# Shaping a minibinder for a Nitrososphaerota DNA-binding protein

The target, a Nitrososphaerota DNA-binding protein or possibly one domain of it: MFMLACWRLLCMKYKVGGSILMVKLDDGEDFLERLHEALREAGVNSGVILSCAGMFRNSRIAFFKGEYAGRDFPEPMEIVSMEGNIALSEDGKIFPHIHVCLADESQKAHGGHLLGATVHNTAELAILILKDVKLLRRKTDSRVELQIE

The starting binder, 77 residues long: PSAKDFSPEEQEALKRWASEALDFYEWHVDQTGRVSEPLKKRLLEVIELLEELGDEDLKKRGEKVLKKFEKAERENQ

Predicted complex (target, then binder):
């Protein structure tokens, strides 16, 4: 229990209130890794991103052209918006699909599909938990499509 | 204290947790090509935990994922 409790204490802060999962991420954490852990620990398989306020550094965002090839932004940027959903892939793994708009120090916006980021200062995330709807990801040709059940 | 100081049930829970973490690390690098410093540090910690638990099969899985991380790092430079 001590080792397991230590691992959990180092992982993250989250709470479920009603249908909302609130997650607080700290400076220097990998955003997608910590999001994945919070979803797994909370048992959230289907959800909708409601909001995320905070900052990223070392972000990679992409435009889809048959595959995702990202562009890296080392600098800290403000999270202006975060949109997306949480689904399960065919092998039962949590599959986040997230788009962001990030503003740099000059307040110029850069947007796209989020491939990864490091939390800068804080990231404060809210997710609507879907209980009676299952979001699934099915691979077709060269894409992974959302299916709603 | 060592991971082996936990009960057998707690050790199995740690192995399950580690296996799921390795699944995520592999999926993430395969899907995005991105490796961050904090993500790599976490992977190394998981591999060390699996060595302490004496799970050679899962440790080998972790080492394969680490090779993918290192390849992705080279390609991003």
């Amino acid at each position: 229990m001590f080792m397991l409790a230590c691992w959990r204490l180092l992982c993250m802060k989250y709470k479920v209130g009603g249908s909302i999962l609130m997650v607080k991420l700290d400076d220097g954490e990998d955003f997608l890794e910590r999001l994945h852990e919070a979803l797994r620990e909370a048992g959230v398989n289907s959800g909708v991103i409601l909001s995320c306020a905070g900052m990223f550094r070392n972000s990679r965002i992409a435009f889809f052209k048959g595959e995702y090839a990202g562009r890296d932004f080392p600098e800290p940027m403000e999270i202006v918006s975060m949109e997306g959903n949480i689904a399960l892939s065919e092998d039962g793994k949590i599959f986040p699909h997230i788009h962001v708009c990030l503003a740099d120090e000059s307040q110029k916006a850069h947007g796209g599909h989020l491939l990864g980021a490091t939390v800068h200062n804080t990231a404060e995330l809210a997710i609507l938990i879907l209980k009676d709807v299952k979001l699934l990801r099915r691979k077709t040709d060269s894409r992974v499509e959302l299916q709603i059940e | 204290p060592s991971a082996k100081d936990f009960s057998p049930e707690e050790q199995e829970a740690l192995k399950r947790w580690a296996s799921e973490a390795l699944d995520f690390y592999e999926w993430h690098v395969d899907q995005t090509g991105r490796v961050s410093e904090p993500l790599k540090k976490r992977l190394l910690e998981v591999i060390e935990l699996l060595e302490e638990l004496g799970d050679e099969d899962l440790k080998k899985r972790g080492e394969k994922v680490l090779k993918k991380f290192e390849k992705a790092e080279r390609e991003n430079q």

The site centers on a target helix bearing L32, E33, H36, E37 and R40. It extends to strand residues R60, K93, F95 and L115, and to a hydrophobic stretch near the N-terminus. The binder meets it mainly with its first two helices and the loop between them.

All structures and binding effects here are inferred by computation, not observed. Mutations are always in the binder, and each design is compared with the parent, the best design so far.

## 1. E20Q and F24W

Q: What do E20Q and F24W do in helix 1?

A: Predicted binding is essentially unchanged. Q20 replaces a salt bridge to target R40 with a hydrogen bond, while W24 covers target L32, E33 and H36 as phenylalanine does. The pose shifts, trading peripheral contacts, and the parent stays.

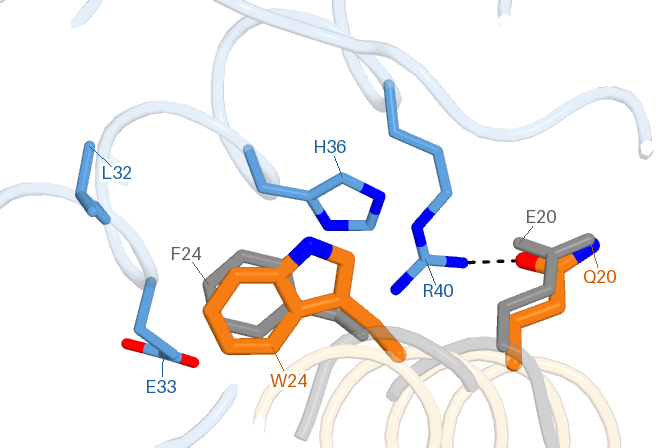
E20Q and F24W near target L32, E33, H36 and R40, with old side chains gray, new ones orange and target residues blue. Only one of the repeated predictions is pictured each time, with dashes for its possible hydrogen bonds; the text follows the consensus of the predictions, so the two can differ.

## 2. L14F and W17P

Q: How does helix 1 respond to L14F and W17P?

A: The modelled interface deteriorates sharply, leaving no reliable pose. In the parent, L14 touches target L4, and W17 lies against target W7, E37 and R40. Proline removes that broad ring and tends to break helices, making it the likelier cause.

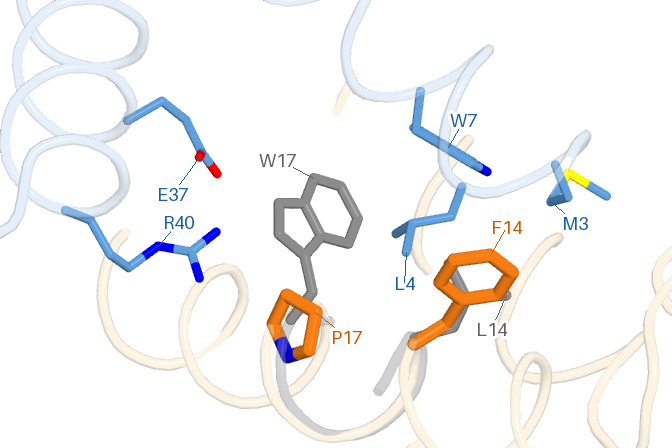
L14F and W17P overlaid on the parent's pose, near target L4, W7, E37 and R40.

## 3. P1Q and A21M

Q: What follows from P1Q at the N-terminus and A21M in helix 1?

A: The pair is predicted to improve binding and becomes the parent. Alanine only grazes target E37, whereas M21 packs against target E33 and E37, plausibly filling spare room along their aliphatic stems. Binder Y25 gains a hydrogen bond to E33, and binder R42 a salt bridge to E37. Position 1 remains marginal, though neither mutation is tested alone.

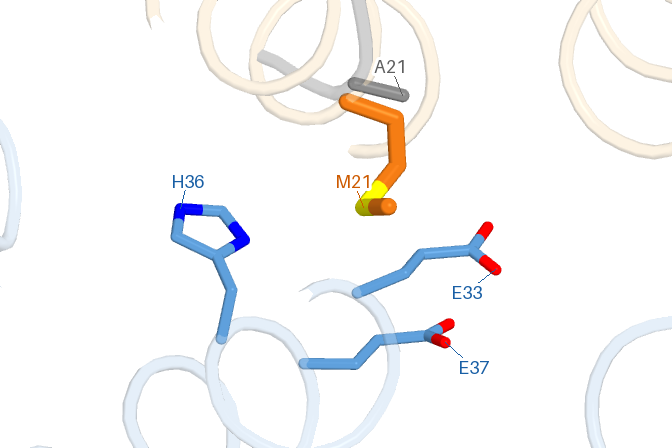
A21M beside target E33, H36 and E37.

## 4. F6L and H28G

Q: What comes of F6L in the opening loop and H28G in helix 1?

A: Predicted binding is reduced. L6 scarcely reaches target L4, G28 gives up histidine's contact with target L32, and binder S36 loses its hydrogen bond to target D30. Glycine may also loosen the helix.

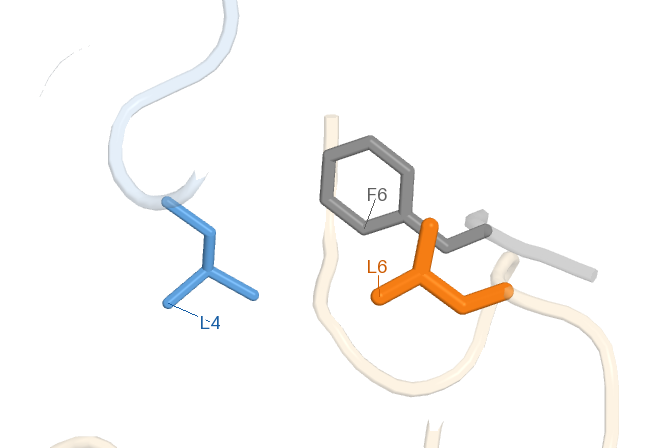
F6L beside target L4.

## 5. T32I and L49I

Q: How do T32I in helix 1 and L49I in helix 2 fare?

A: Together they are predicted to impair binding. I32 still touches target L115, and I49 newly reaches target W7 and R8. However, binder residues 32 and 33 lose their backbone hydrogen bonds to target R60, and binder R34 loses its salt bridge to target D30. These polar losses may outweigh the added packing.

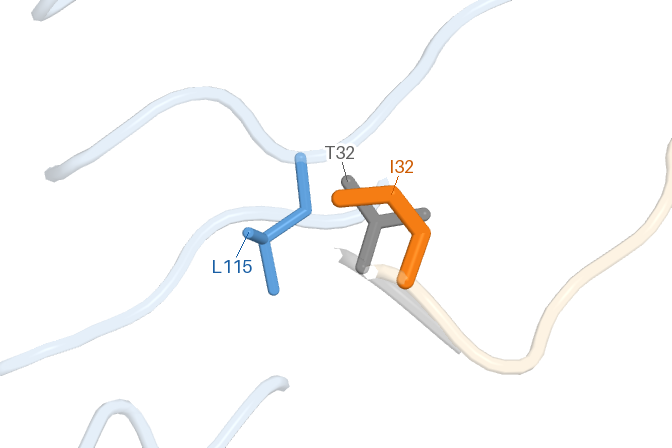
T32I beside target L115.

## 6. R34F and V46W

Q: What about R34F in the connecting loop, with V46W in helix 2?

A: The modelled interface improves, giving a new parent. F34 forgoes the salt bridge to target D30 but still packs against target R60 and G116; a neutral ring may suit a spot beside arginine better than another positive charge. W46 reaches target M3, where valine has no lasting contact, and binder E20 and M21 now engage target H36. Either mutation could account for the gain.

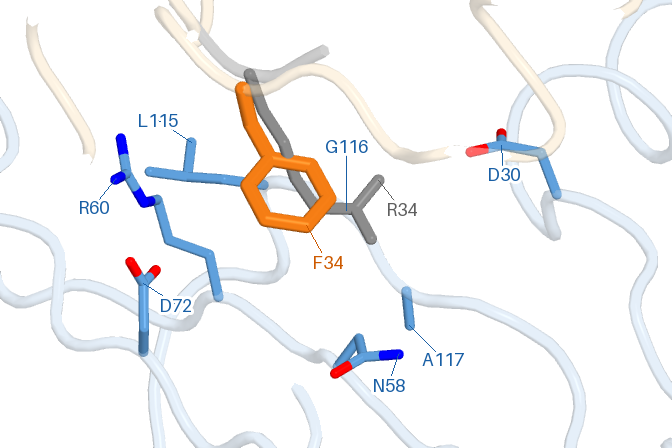
R34F among target D30, N58, R60, L115 and G116.

## 7. Q1F

Q: What does Q1F do at the binder's tip?

A: Predicted binding stays about level, so the parent is kept. Phenylalanine touches target M3, where glutamine has no persistent partner, but a contact from a probably mobile terminus seems to add little.

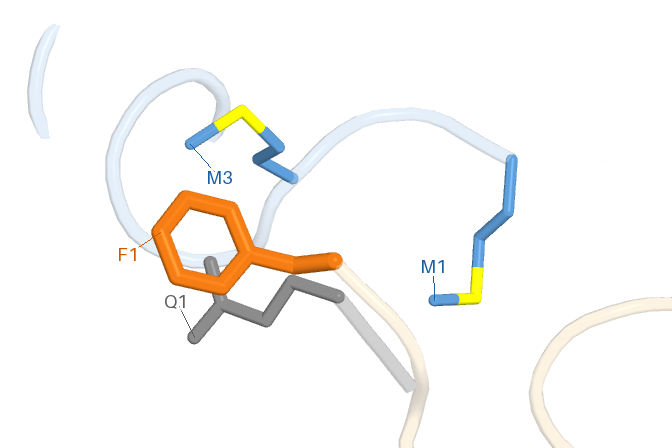
Q1F near target M1 and M3.

## 8. E20H and P38S

Q: What happens with E20H in helix 1 and P38S in helix 2?

A: Predicted binding is greatly reduced. H20 hydrogen-bonds to target R40 but lacks glutamate's salt bridge there and its hydrogen bond to target H36. S38 trades packing against target G28 for a hydrogen bond to target T118. Losing proline may also unsettle the start of helix 2.

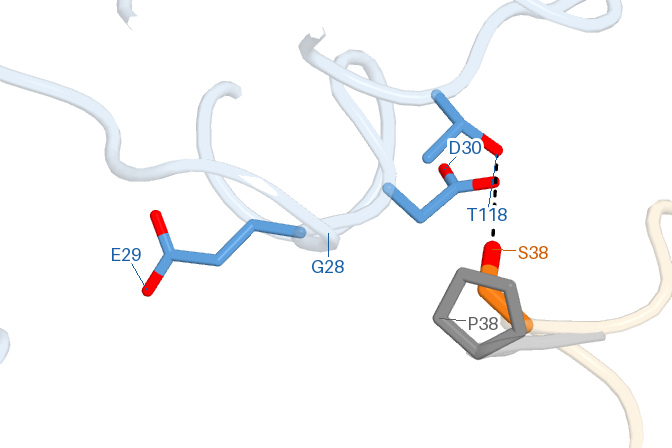
P38S near target G28, D30 and T118.

## 9. F34L and R42Y

Q: How does the design take F34L in the loop and R42Y in helix 2?

A: The modelled interface deteriorates severely, and no dependable pose emerges. Tyrosine cannot reproduce the salt bridges from binder R42 to target E33 and E37, and leucine lacks the flat ring that rests against target R60. Both losses may matter.

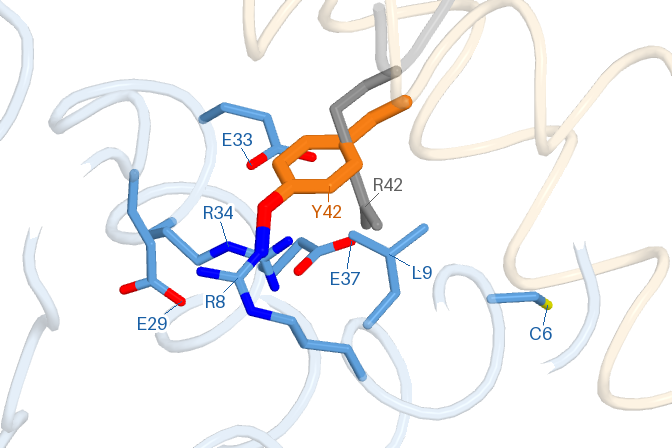
R42Y near target E33, R34 and E37.

## 10. P38L and R42V

Q: What do P38L and R42V do to helix 2?

A: They are predicted to impair binding heavily, with the binder's placement uncertain. The parent's P38 touches target G28, while its R42 pairs with target E33 and E37. A second setback without R42 suggests that these glutamates need a positive partner, although the arginine is never changed alone.

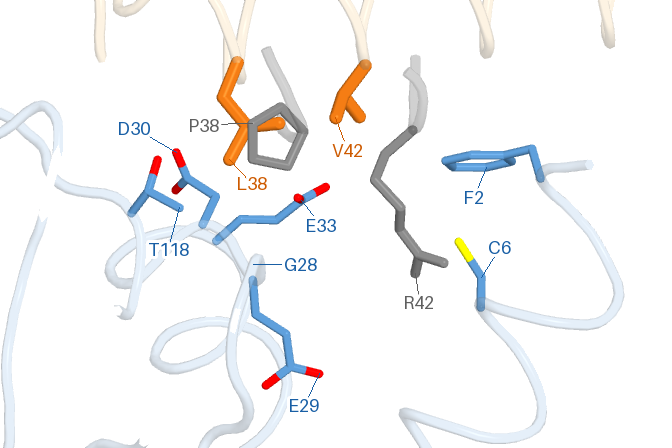
P38L and R42V near target G28, D30, E33 and T118.

## 11. F6L and L49G

Q: What if F6L is paired with L49G in helix 2?

A: Predicted binding is about the same, and the parent stays. Leucine takes over phenylalanine's packing against target L4, while position 49 only brushes the target either way. This hints that H28G is the costlier mutation in design 4, though the parents differ.

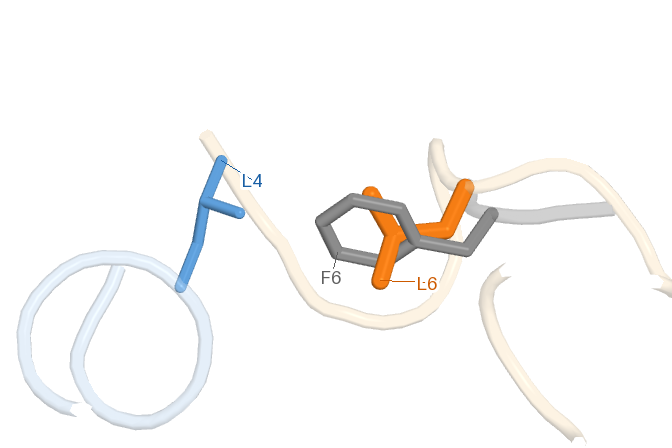
F6L next to target L4.

## 12. E20D and F24I

Q: Where do E20D and F24I take helix 1?

A: Predicted binding drops steeply, with no trustworthy pose. Aspartate keeps the charge but may be too short to reach both target H36 and R40. Branched isoleucine probably cannot cover target L32, E33 and H36 as a ring does.

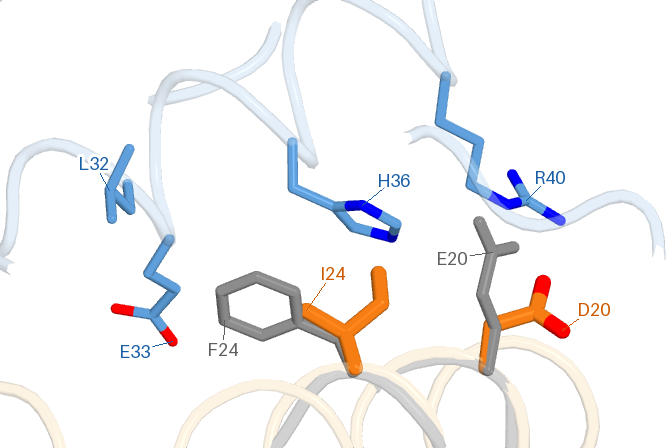
E20D and F24I overlaid on the parent's pose, near target L32, E33, H36 and R40.

## 13. F24Q

Q: What does F24Q do by itself in helix 1?

A: The modelled interface deteriorates greatly. Glutamine hydrogen-bonds to target H36 and R40 but leaves target L32 and E33, and binder E20 and M21 lose touch with H36. Since tryptophan is tolerated in design 1, this position appears to need an aromatic surface more than hydrogen bonds.

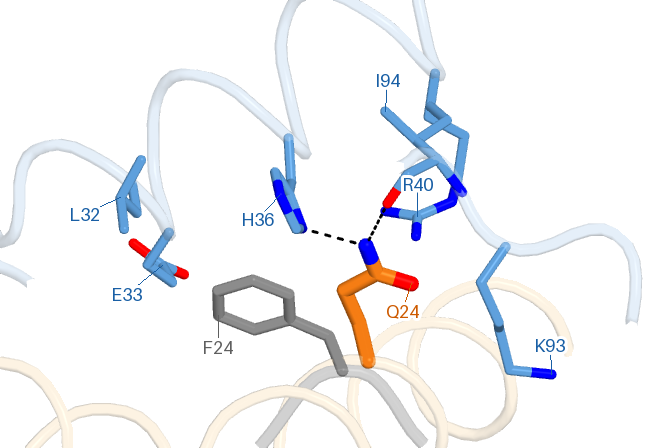
F24Q among target L32, E33, H36 and R40.

## 14. W27F

Q: And W27F, further along helix 1?

A: This mutation is predicted to improve binding and is carried forward. F27 keeps tryptophan's contacts with target K93 and F95 while exchanging target P96 for S89. The smaller ring may sit more comfortably against these strands, though the contacts alone do not explain the gain.

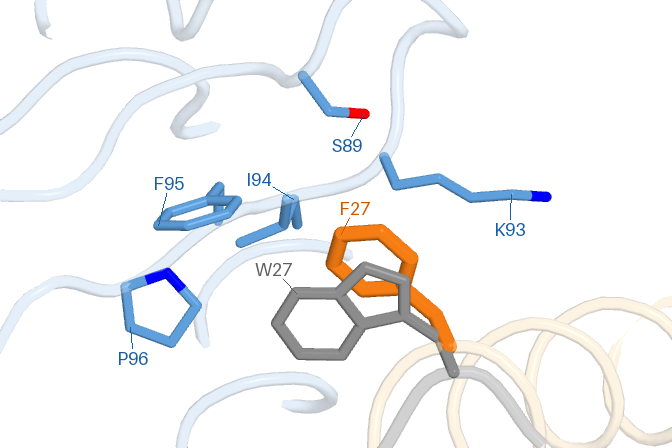
W27F beside target S89, K93, F95 and P96.

## 15. E20Y

Q: How does E20Y fare alone in helix 1?

A: Predicted binding is reduced. Tyrosine hydrogen-bonds to target H36, including its backbone, and still packs against target R40. Yet binder M21 loses contact with H36, and binder D23 loses its salt bridge to target K93, so the bulky ring may displace its neighbors.

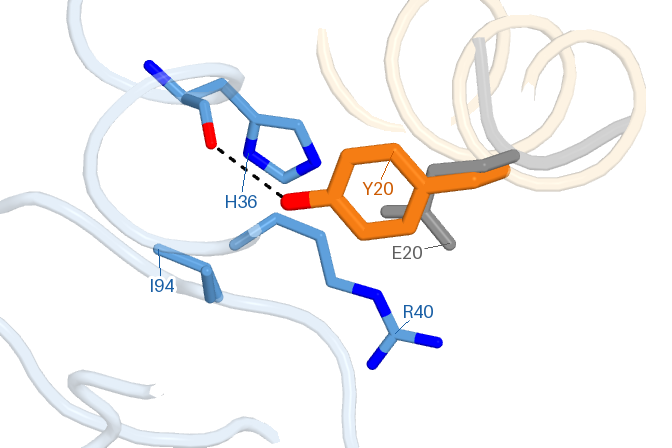
E20Y near target H36, R40 and I94.

## 16. E20W and N76Y

Q: What results from E20W in helix 1 and N76Y in helix 3?

A: The combination is predicted to impair binding. W20 rests against target R40 without glutamate's hydrogen bond to target H36. Y76 packs against target R60 and D72 but drops asparagine's hydrogen bond to R60. The added bulk apparently does not repay those bonds.

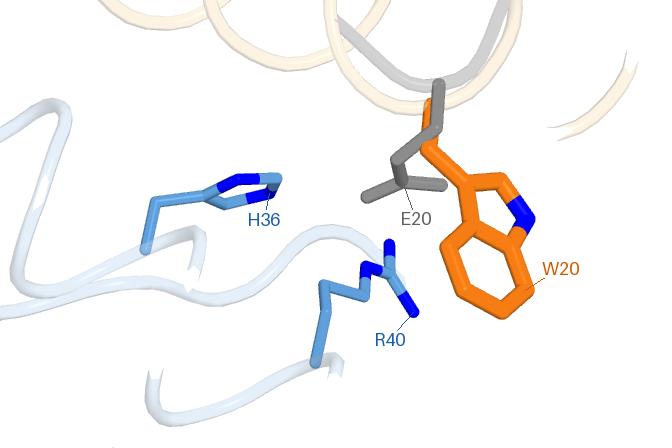
E20W beside target H36 and R40.

## What the target wants

Design 14 is the best overall, carrying P1Q, A21M, R34F, V46W and W27F. Its modelled interface is confident, and its predicted binding is far better than the starting binder's.

Its sequence: QSAKDFSPEEQEALKRWASEMLDFYEFHVDQTGFVSEPLKKRLLEWIELLEELGDEDLKKRGEKVLKKFEKAERENQ

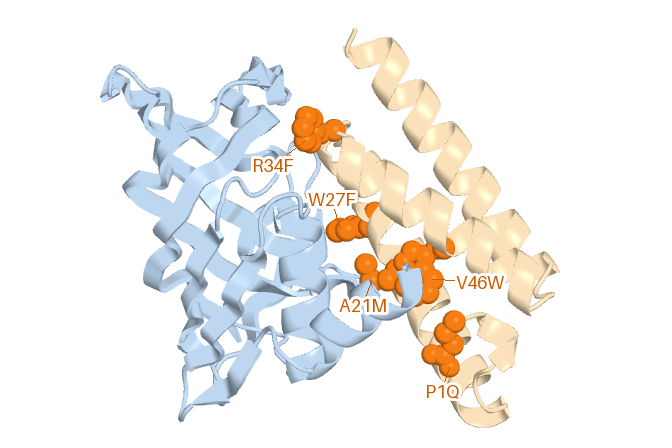
The final complex, with the target pale blue, the binder pale orange and side chains that differ from the start as orange spheres.

Against the target's central helix, the predictions favor an aromatic ring at binder position 24, methionine at 21, and arginine at 42 to pair with target E33 and E37. Position 20 suits glutamate, or perhaps glutamine, facing target H36 and R40. Against the strands, they favor phenylalanine at 27, beside target K93 and F95, and at 34, beside target R60. The evidence for 21, 34 and 42 comes only from paired mutations, as does that for W46, which has no steady contact in the final model.

Binder positions 1, 6 and 49 look more forgiving. The predictions argue against proline or glycine within helix 1, rings at 20, non-aromatic residues at 24, and giving up polar anchors merely to add packing.